The target is a HEAT repeat domain-containing protein from a marine sediment metagenome.

Target sequence: MAENKDVEGLIGVLIHNKNKHIVKRAIFALGEIKDKKAVEPLIEVGLKSGLITIRSAAIRALGDIGSNEAVKPLTMLMNDEKEKLNVREEISEVLGKIASEEVVTSLIAALG

Starting antibody Fv, numbered sequentially along each chain: VH: QVQLQQPGAELVKPGASVKLSCKASGYTFTDYNIHWVKQRPGHGLEWIGEIDPETGQTNYNEKIQKKATLTADKSSSTAFMQLSSLTSEDSAVYYCAREILAGGMDVWGAGTTVTVSS VL: DILLTQSPAILSVSPGERVSFSCRASQSIWRTLHWYQQRTNGSPRLLIKYASFSESGIPSRFSGSGSGTDFTLSINSVESEDIANYYCQQRDHITVTFGSGTKLEIK

Predicted starting complex, target first:
Amino acid sequence: MAENKDVEGLIGVLIHNKNKHIVKRAIFALGEIKDKKAVEPLIEVGLKSGLITIRSAAIRALGDIGSNEAVKPLTMLMNDEKEKLNVREEISEVLGKIASEEVVTSLIAALG
Amino acid sequence: QVQLQQPGAELVKPGASVKLSCKASGYTFTDYNIHWVKQRPGHGLEWIGEIDPETGQTNYNEKIQKKATLTADKSSSTAFMQLSSLTSEDSAVYYCAREILAGGMDVWGAGTTVTVSS
Amino acid sequence: DILLTQSPAILSVSPGERVSFSCRASQSIWRTLHWYQQRTNGSPRLLIKYASFSESGIPSRFSGSGSGTDFTLSINSVESEDIANYYCQQRDHITVTFGSGTKLEIK
């Protein structure tokens, strides 16, 4: 179970660490924790990275978190002709995953 | 020490091409994108483009005339920019810079002064 | 494309004064705006990243603030070594844009 300090520490890695491998591991860890606090930093630091491997990691982490907050920025990238085809395909998968998790979450809330 | 080394000056004739180098040291070359930035005397900074040295993928500034071709050589840790069809408007200082993520360009070369004259 | 408008073009202040540099984005961005200093005959130097985080080794008199469209770089007590041009820069995925710059002069 991740604590708020674990999430804030990993977000600090995204902003301050200059080693892309450490940053990539922090991105994956944030995706596993699924705390919505990471969504905005993942969009702004990860999705806007010039490094394709970091963008791809951020896309996957955002899909794992499943927040609707990521839908608009992901959709903008999916429609950006400058973005690489394989990255745009990953975005399509992730948007489908976010939509499916929203339905499941709505069903759980209705049953509770 | 993290450094980007650029030659100081290049003198070229109008219509010719020049290939500018940017040699990286003190870090893993393929971990960062390399940007190229133009600055004419008395003018601001103009982004030319970037290259991911790991994949060779490039992005260029589409708002300006395409004169640049960016390449990178992993074995020598060197980024290159070839400028073609040079005119006097291409006389400028050309910087290379590295960027991590979207966190800004934290290391810059000293710049290469390109002078295009007949 | 996101345009960055810097104003004014020239700031002229006395030593020890507080000075602020303005950068305005043509559309809302989060905090992905960075500030650079360029002294005469020098390379640009990253000062502030993500609107407000100082780069390592930058004097504490420099600070940044803002989000969305309006961003400010401040020097709380200007020193003679601060004579330079100051540029803001943003990156939105593939596109990188610099502002036009503000020149700081000391009276």
């Amino acid at each position: 179970m991740a604590e708020n300090k674990d999430v804030e520490g990993l977000i600090g890695v995204l902003i301050h660490n200059k080693n892309k491998h450490i940053v990539k591991r922090a991105i994956f860890a944030l995706g596993e924790i699924k705390d919505k606090k990471a969504v905005e930093p993942l969009i702004e630091v990860g999705l806007k990275s010039g490094l394709i491997t970091i963008r791809s990691a951020a896309i996957r982490a955002l899909g794992d978190i499943g927040s609707n907050e990521a839908v608009k920025p992901l959709t903008m990238l999916m429609n950006d002709e400058k973005e690489k085809l394989n990255v745009r395909e990953e975005i399509s998968e992730v948007l489908g995953k976010i939509a499916s998790e929203e339905v499941v979450t709505s069903l759980i809330a209705a049953l509770g | 020490q993290v450094q980007l080394q650029q030659p100081g000056a290049e003198l070229v004739k109008p219509g010719a091409s020049v290939k500018l180098s940017c040699k990286a040291s003190g870090y893993t070359f393929t971990d960062y994108n390399i940007h190229w930035v133009k600055q004419r005397p008395g003018h601001g900074l103009e982004w030319i483009g970037e290259i991911d040295p790991e994949t060779g993928q490039t992005n260029y500034n589409e708002k300006i005339q395409k004169k640049a071709t960016l390449t990178a050589d992993k074995s020598s840790s060197t980024a290159f920019m070839q400028l073609s069809s040079l005119t006097s408007e291409d006389s400028a200082v050309y910087y290379c810079a590295r960027e991590i993520l979207a966190g800004g360009m934290d290391v810059w070369g000293a710049g290469t002064t390109v002078t295009v004259s007949s | 494309d996101i345009l960055l408008t810097q104003s004014p073009a020239i700031l002229s202040v006395s030593p020890g004064e507080r000075v602020s540099f303005s950068c305005r984005a043509s559309q809302s961005i989060w905090r992905t705006l960075h500030w650079y200093q360029q002294r005469t005959n020098g390379s640009p130097r990253l000062l502030i990243k993500y609107a407000s985080f100082s780069e390592s080794g930058i004097p504490s008199r420099f600070s940044g603030s803002g989000s969305g469209t309006d961003f400010t770089l401040s020097i709380n007590s200007v020193e003679s070594e601060d004579i330079a041009n100051y540029y803001c820069q943003q990156r939105d995925h593939i596109t990188v844009t610099f502002g036009s710059g503000t020149k700081l002069e000391i009276k």

All structures and binding changes described here are computational predictions, not experimental observations.

VH L101G/D106Y is predicted to bind worse than the starting sequence, which remains the parent. Both positions lie in CDR-H3. Leu101 rests against target Val23 and Val45, whereas glycine makes no stable contact. Tyr106 only grazes target Lys18, giving up the salt bridge of Asp106. These losses apparently outweigh a new salt bridge from VH Asp52 to target Lys20.

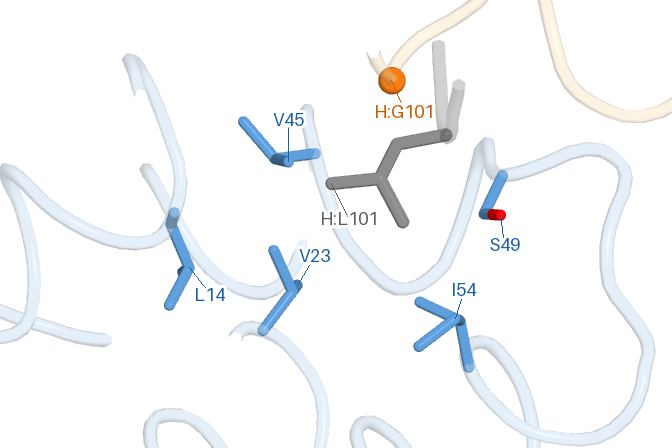
VH L101G near target Val23, Val45 and Ile54, with the old side chain in gray, the new in orange and target residues in blue. The close-ups each come from a single predicted structure, whose polar contacts are dashed; some don't hold up in repeat predictions, and the text doesn't count them.

With VH I100N and VL R91Y, predicted binding is sharply reduced, and the parent sequence is retained. In the parent, VH Ile100 lies against target Lys18, while VL Arg91 in CDR-L3 brushes target Lys48 and Gly50. The variant cannot be placed reliably on the target, so contacts offer no explanation.

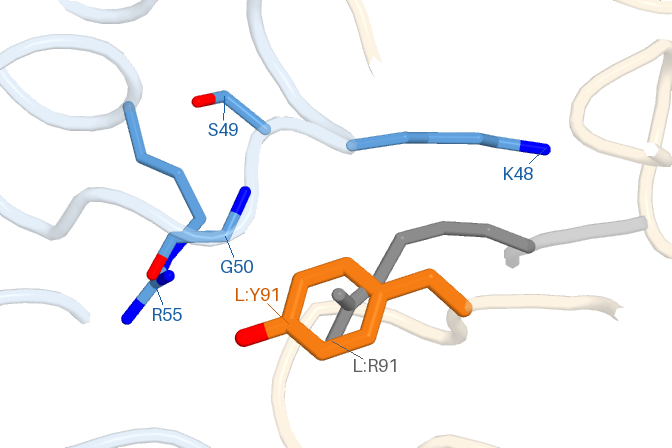
VL R91Y beside target Lys48, Ser49, Gly50 and Arg55.

The variant combining VH I100D with VL W30N ranks lower and is set aside. VH Asp100 still contacts target Lys18, but forms no salt bridge. In CDR-L1, VL Trp30 covers target Glu40, Pro41 and Glu44 and hydrogen-bonds to Glu40; asparagine merely skims Glu44 and Lys48. Losing the broad indole surface is a plausible cost.

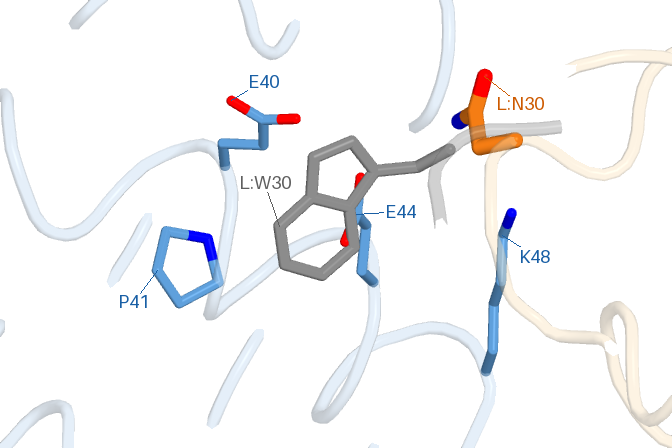
VL W30N with target Glu40, Pro41, Glu44 and Lys48.

VH N33L/D106Y with VL F53Y is predicted to boost binding and becomes the parent sequence. In CDR-H1, VH Leu33 trades a hydrogen bond to the target Gly50 backbone for packing against Gly50 and Leu51, a reasonable match for this nonpolar loop segment. VH Tyr106 lies against target Lys18 instead of pairing with its charge. VL Tyr53 in CDR-L2 keeps the contacts with target Ile15 and His16, and VL Trp30 gains target Ile43 and Pro73. No single replacement can be credited.

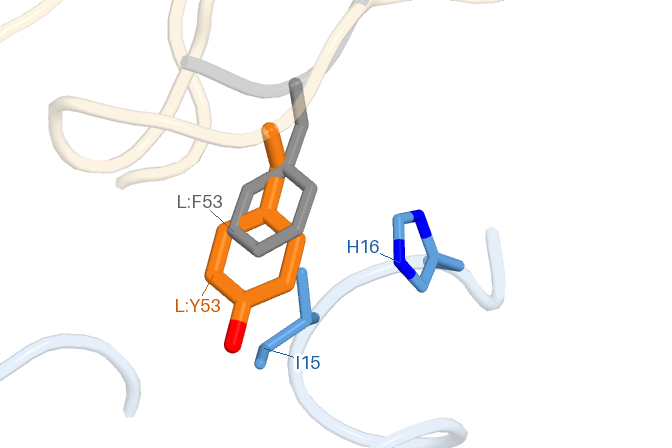
VL F53Y next to target Ile15 and His16.

VH D52E with VL Y50N/R91K/D92S is predicted to bind worse, leaving the parent sequence in place. VL Tyr50 spans target Ile15, Glu44 and Val45, but the smaller asparagine retains only Ile15. VL Lys91 lacks the hydrogen bond from Arg91 to the target Lys48 backbone. Closer contact between VH Glu52 and target Leu51, and removal of the VL Asp92 charge near target Asp80, seem insufficient compensation.

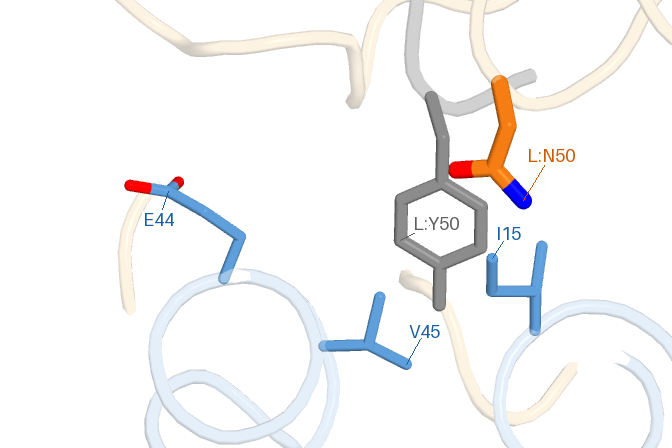
VL Y50N facing target Ile15, Glu44 and Val45.

For VH L101Y with VL W30Y/Y50A, predicted binding is reduced, and the variant is dropped. VH Tyr101 keeps target Val45 but exchanges Val23 and Ile54 for Leu14 and Ile15. VL Tyr30 contacts target Lys48 and Pro73, losing Glu40 and Ile43, and VL Ala50 has no lasting contact. The ring at VH 101 may be a poor substitute for the one removed at VL 50, although both reach target Ile15 and Val45.

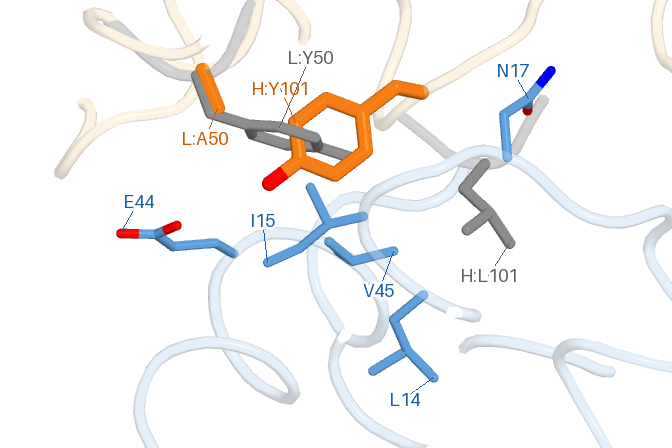
VH L101Y and VL Y50A near target Leu14, Ile15 and Val45, with the old binder superimposed on the new pose.

VH E54G/Y106I with VL R91A/D92T is predicted to diminish binding and is not carried forward. Glycine in CDR-H2 removes the salt bridge between VH Glu54 and target Lys20, and VL Ala91 cannot hydrogen-bond to the target Lys48 backbone as arginine does. VH Ile106 preserves packing with target Lys18, while VL Thr92 only brushes Lys48. The lost polar interactions are the likeliest cause.

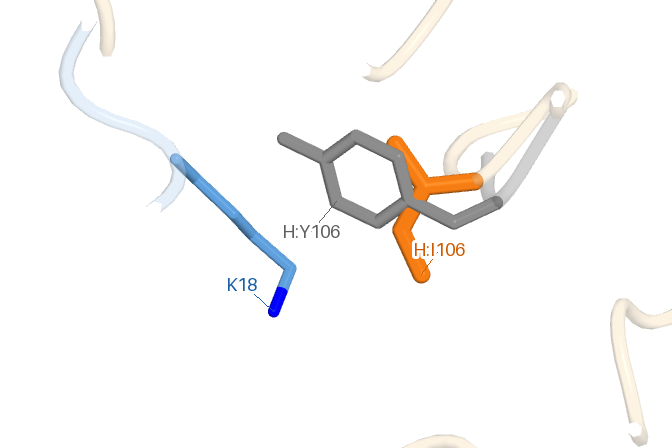
VH Y106I alongside target Lys18.

VH I100V/Y106D ranks higher and becomes the parent sequence. The shorter Val100 maintains contact with target Lys18, and Asp106 restores the salt bridge to it. VH Ala102 gains contact with target Val45, although VL Arg91 loses its hydrogen bond. Charge pairing may help, but its contribution cannot be separated from that of valine.

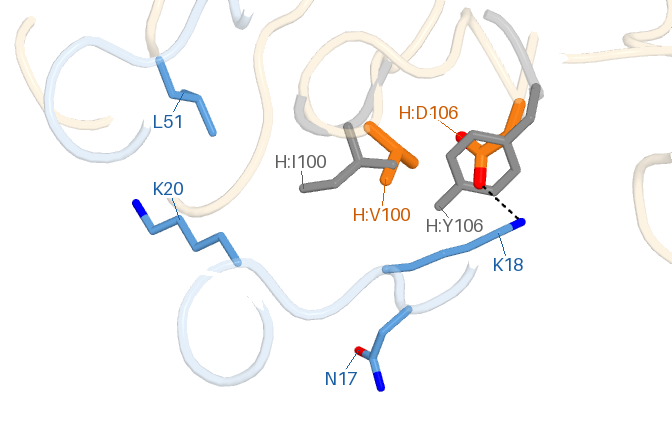
VH I100V/Y106D with target Asn17, Lys18, Lys20 and Leu51.

Predicted binding is improved by VH Q57I/L101G/D106Y with VL I94S, and this variant is adopted as the parent sequence. VH Ile57 packs against target Lys84, which glutamine hardly reaches, while VL Ser94 largely withdraws from target Lys82. VH Tyr106 again replaces the Lys18 salt bridge with packing. VH Gly101 gives up leucine's nonpolar contacts but forms a main-chain hydrogen bond with target Gly50. VH Val100 adds contact with target Lys20, and VL Arg91 regains its hydrogen bond.

Glycine may let CDR-H3 settle closer to the target loop. The same L101G/D106Y pair ranks lower in the starting sequence, where the Gly50 bond is absent, so its effect appears to depend on the surrounding residues.

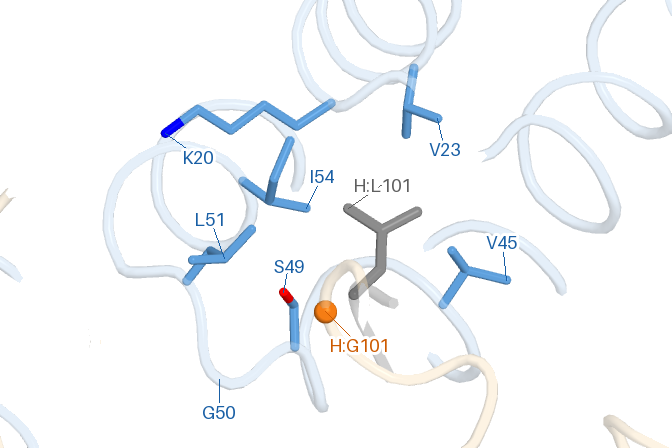
VH L101G among target Val23, Val45, Gly50, Leu51 and Ile54.

VL T32E/K49R is predicted to be strongly damaging and is discarded. In CDR-L1, Thr32 hydrogen-bonds to the target Glu44 backbone and packs against target Lys48. Glutamate loses both interactions and brings a negative charge near Glu44, which is probably unfavorable. Framework Arg49 adds hydrogen bonds to the backbone of target Ile15 and His16, yet these do not rescue the variant.

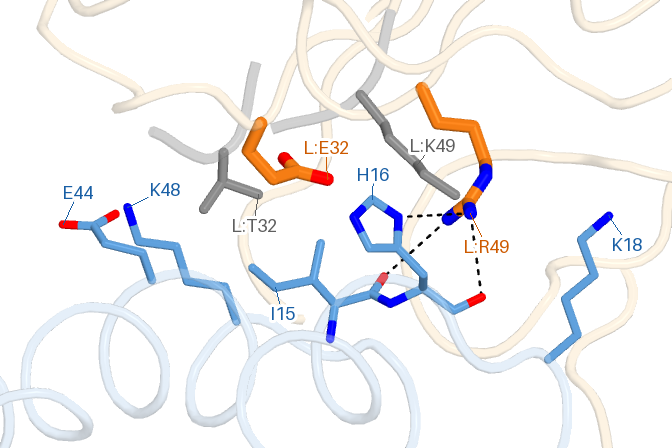
VL T32E/K49R near target Ile15, His16, Glu44 and Lys48.

VH T30S/G101I/A102V ranks much lower, so the parent sequence stands. Ser30, like threonine, scarcely reaches target Lys20. Ile101 contacts target Lys20, Val23 and Ile54 and makes a backbone hydrogen bond to Ser49, while Val102 packs against target Val45 and Ser49. However, the Gly50 bond disappears, as do the contacts of VH Ile57 with target Lys84 and VL Trp30 with target Ile43. Added bulk in CDR-H3 may displace the wider interface.

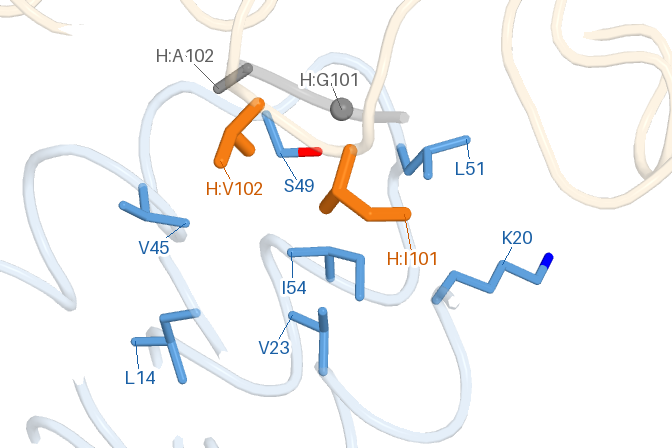
VH G101I/A102V with target Lys20, Val23, Val45, Ser49 and Ile54.

VH Y32R with VL R91N/H93R/S94E is predicted to bind far worse and is not retained. The replacements remove VH Tyr32, which packs against target Lys18 and hydrogen-bonds to its backbone, and VL His93, which contacts target Arg55, Leu77, Lys82 and Glu83. VL Arg91 is also lost. Arginines near these basic target residues could be repelled, but no dependable pose emerges to support this idea.

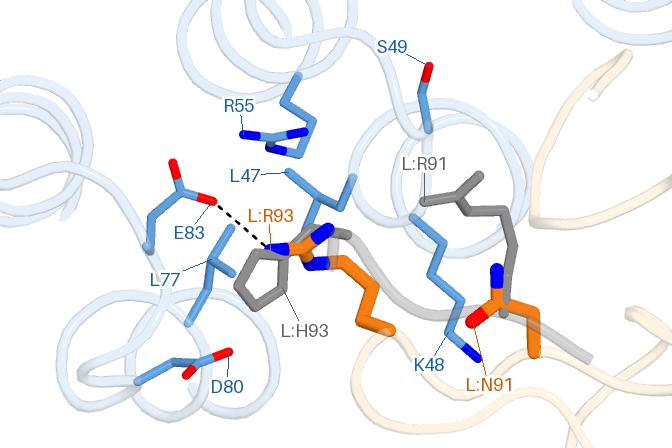
VL R91N/H93R near target Lys48, Arg55, Leu77 and Glu83.

With VH G101D and VL Y53L, predicted binding is greatly reduced, and the parent sequence is kept. VH Asp101 loses the bond to target Gly50 and sits loosely near target Val23, Leu51 and Ile54, a nonpolar setting that probably suits a carboxylate poorly. VL Leu53 retains target His16 but loses Ile15.

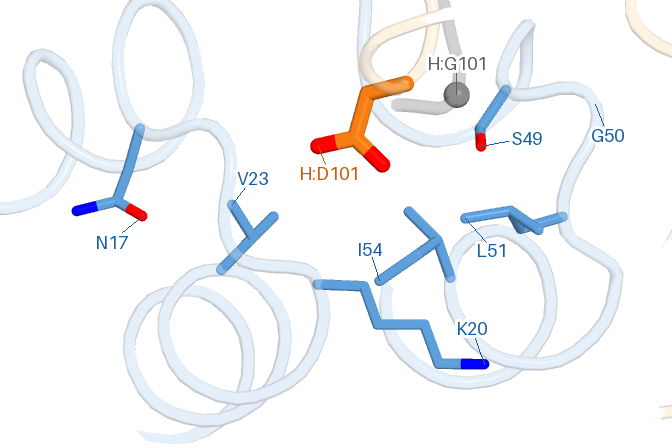
VH G101D surrounded by target Lys20, Val23, Gly50, Leu51 and Ile54.

VH L33W/D52I with VL S94I ranks far lower and is set aside. In the parent, VH Leu33 fits against target Gly50 and Leu51, while VH Asp52 and VL Ser94 only graze target Leu51 and Lys82, respectively. Tryptophan might crowd the loop, since isoleucine at VL 94 is accommodated in earlier parents. The variant's placement is too uncertain to establish a cause.

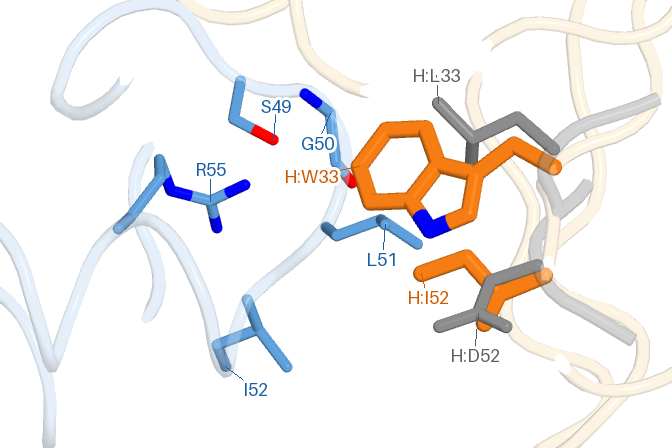
VH L33W/D52I beside target Gly50, Leu51 and Ile52, with the variant superimposed on the parent's pose.

VH G101K with VL T32L is predicted to diminish binding severely and is not adopted. VH Lys101 reaches target Ile15, Val23 and Val45 and hydrogen-bonds to the Asn17 backbone, but the Gly50 bond is lost. VL Leu32 keeps contact with target Lys48 while losing threonine's hydrogen bond to the Glu44 backbone. The new contacts apparently fail to offset these two losses.

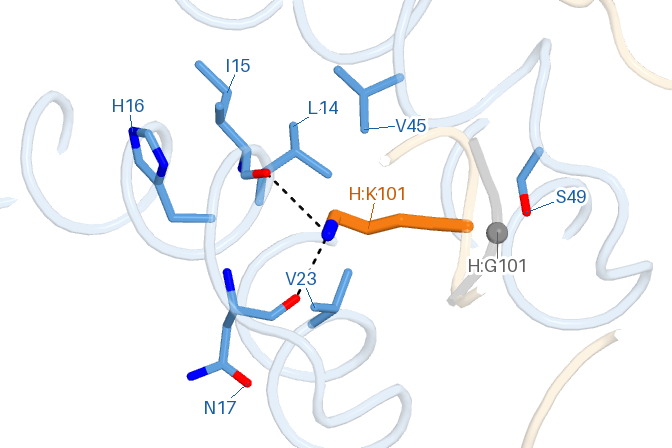
VH G101K near target Ile15, Asn17, Val23 and Val45.

The best design overall carries VH N33L/Q57I/I100V/L101G/D106Y and VL F53Y/I94S. It has a confidently modelled interface and is predicted to bind far better than the starting sequence.

Final sequence: VH: QVQLQQPGAELVKPGASVKLSCKASGYTFTDYLIHWVKQRPGHGLEWIGEIDPETGITNYNEKIQKKATLTADKSSSTAFMQLSSLTSEDSAVYYCAREVGAGGMYVWGAGTTVTVSS VL: DILLTQSPAILSVSPGERVSFSCRASQSIWRTLHWYQQRTNGSPRLLIKYASYSESGIPSRFSGSGSGTDFTLSINSVESEDIANYYCQQRDHSTVTFGSGTKLEIK

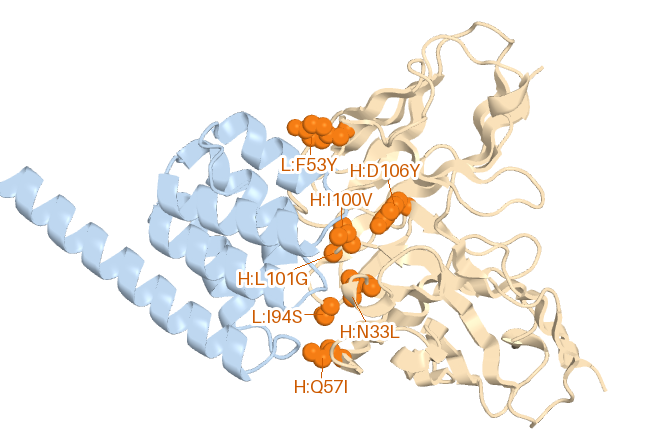
The final complex, with the target in pale blue, the binder in pale orange and side chains that differ from the start as orange spheres.

Because every variant combines replacements, preferences at individual positions are inferences. The predictions favor aromatic side chains against the target helices: VL Trp30 over Glu40, Ile43, Glu44 and Pro73, and VL Tyr50 and Tyr53 over Ile15, His16 and Val45. They also favor VL Thr32 and Arg91 as hydrogen-bond partners for the backbone of target Glu44 and Lys48, with VL His93 covering target Arg55, Leu77, Lys82 and Glu83.

Around target Lys18, the favored arrangement combines VH Tyr32, a compact nonpolar residue at VH 100 and the negative charge of VL Glu55. Both aspartate and tyrosine at VH 106 occur in improved variants. Target Lys20 pairs with VH Glu54, and target Lys84 accepts packing from VH Ile57. The target Gly50–Leu51 loop is best matched by VH Leu33 and, in the final background, the backbone of VH Gly101.

The predictions argue against bulky or charged replacements for that glycine, polar residues at VH 100, smaller side chains at VL 30, 50 or 53, and loss of the hydrogen-bonding groups at VL 32 and 91.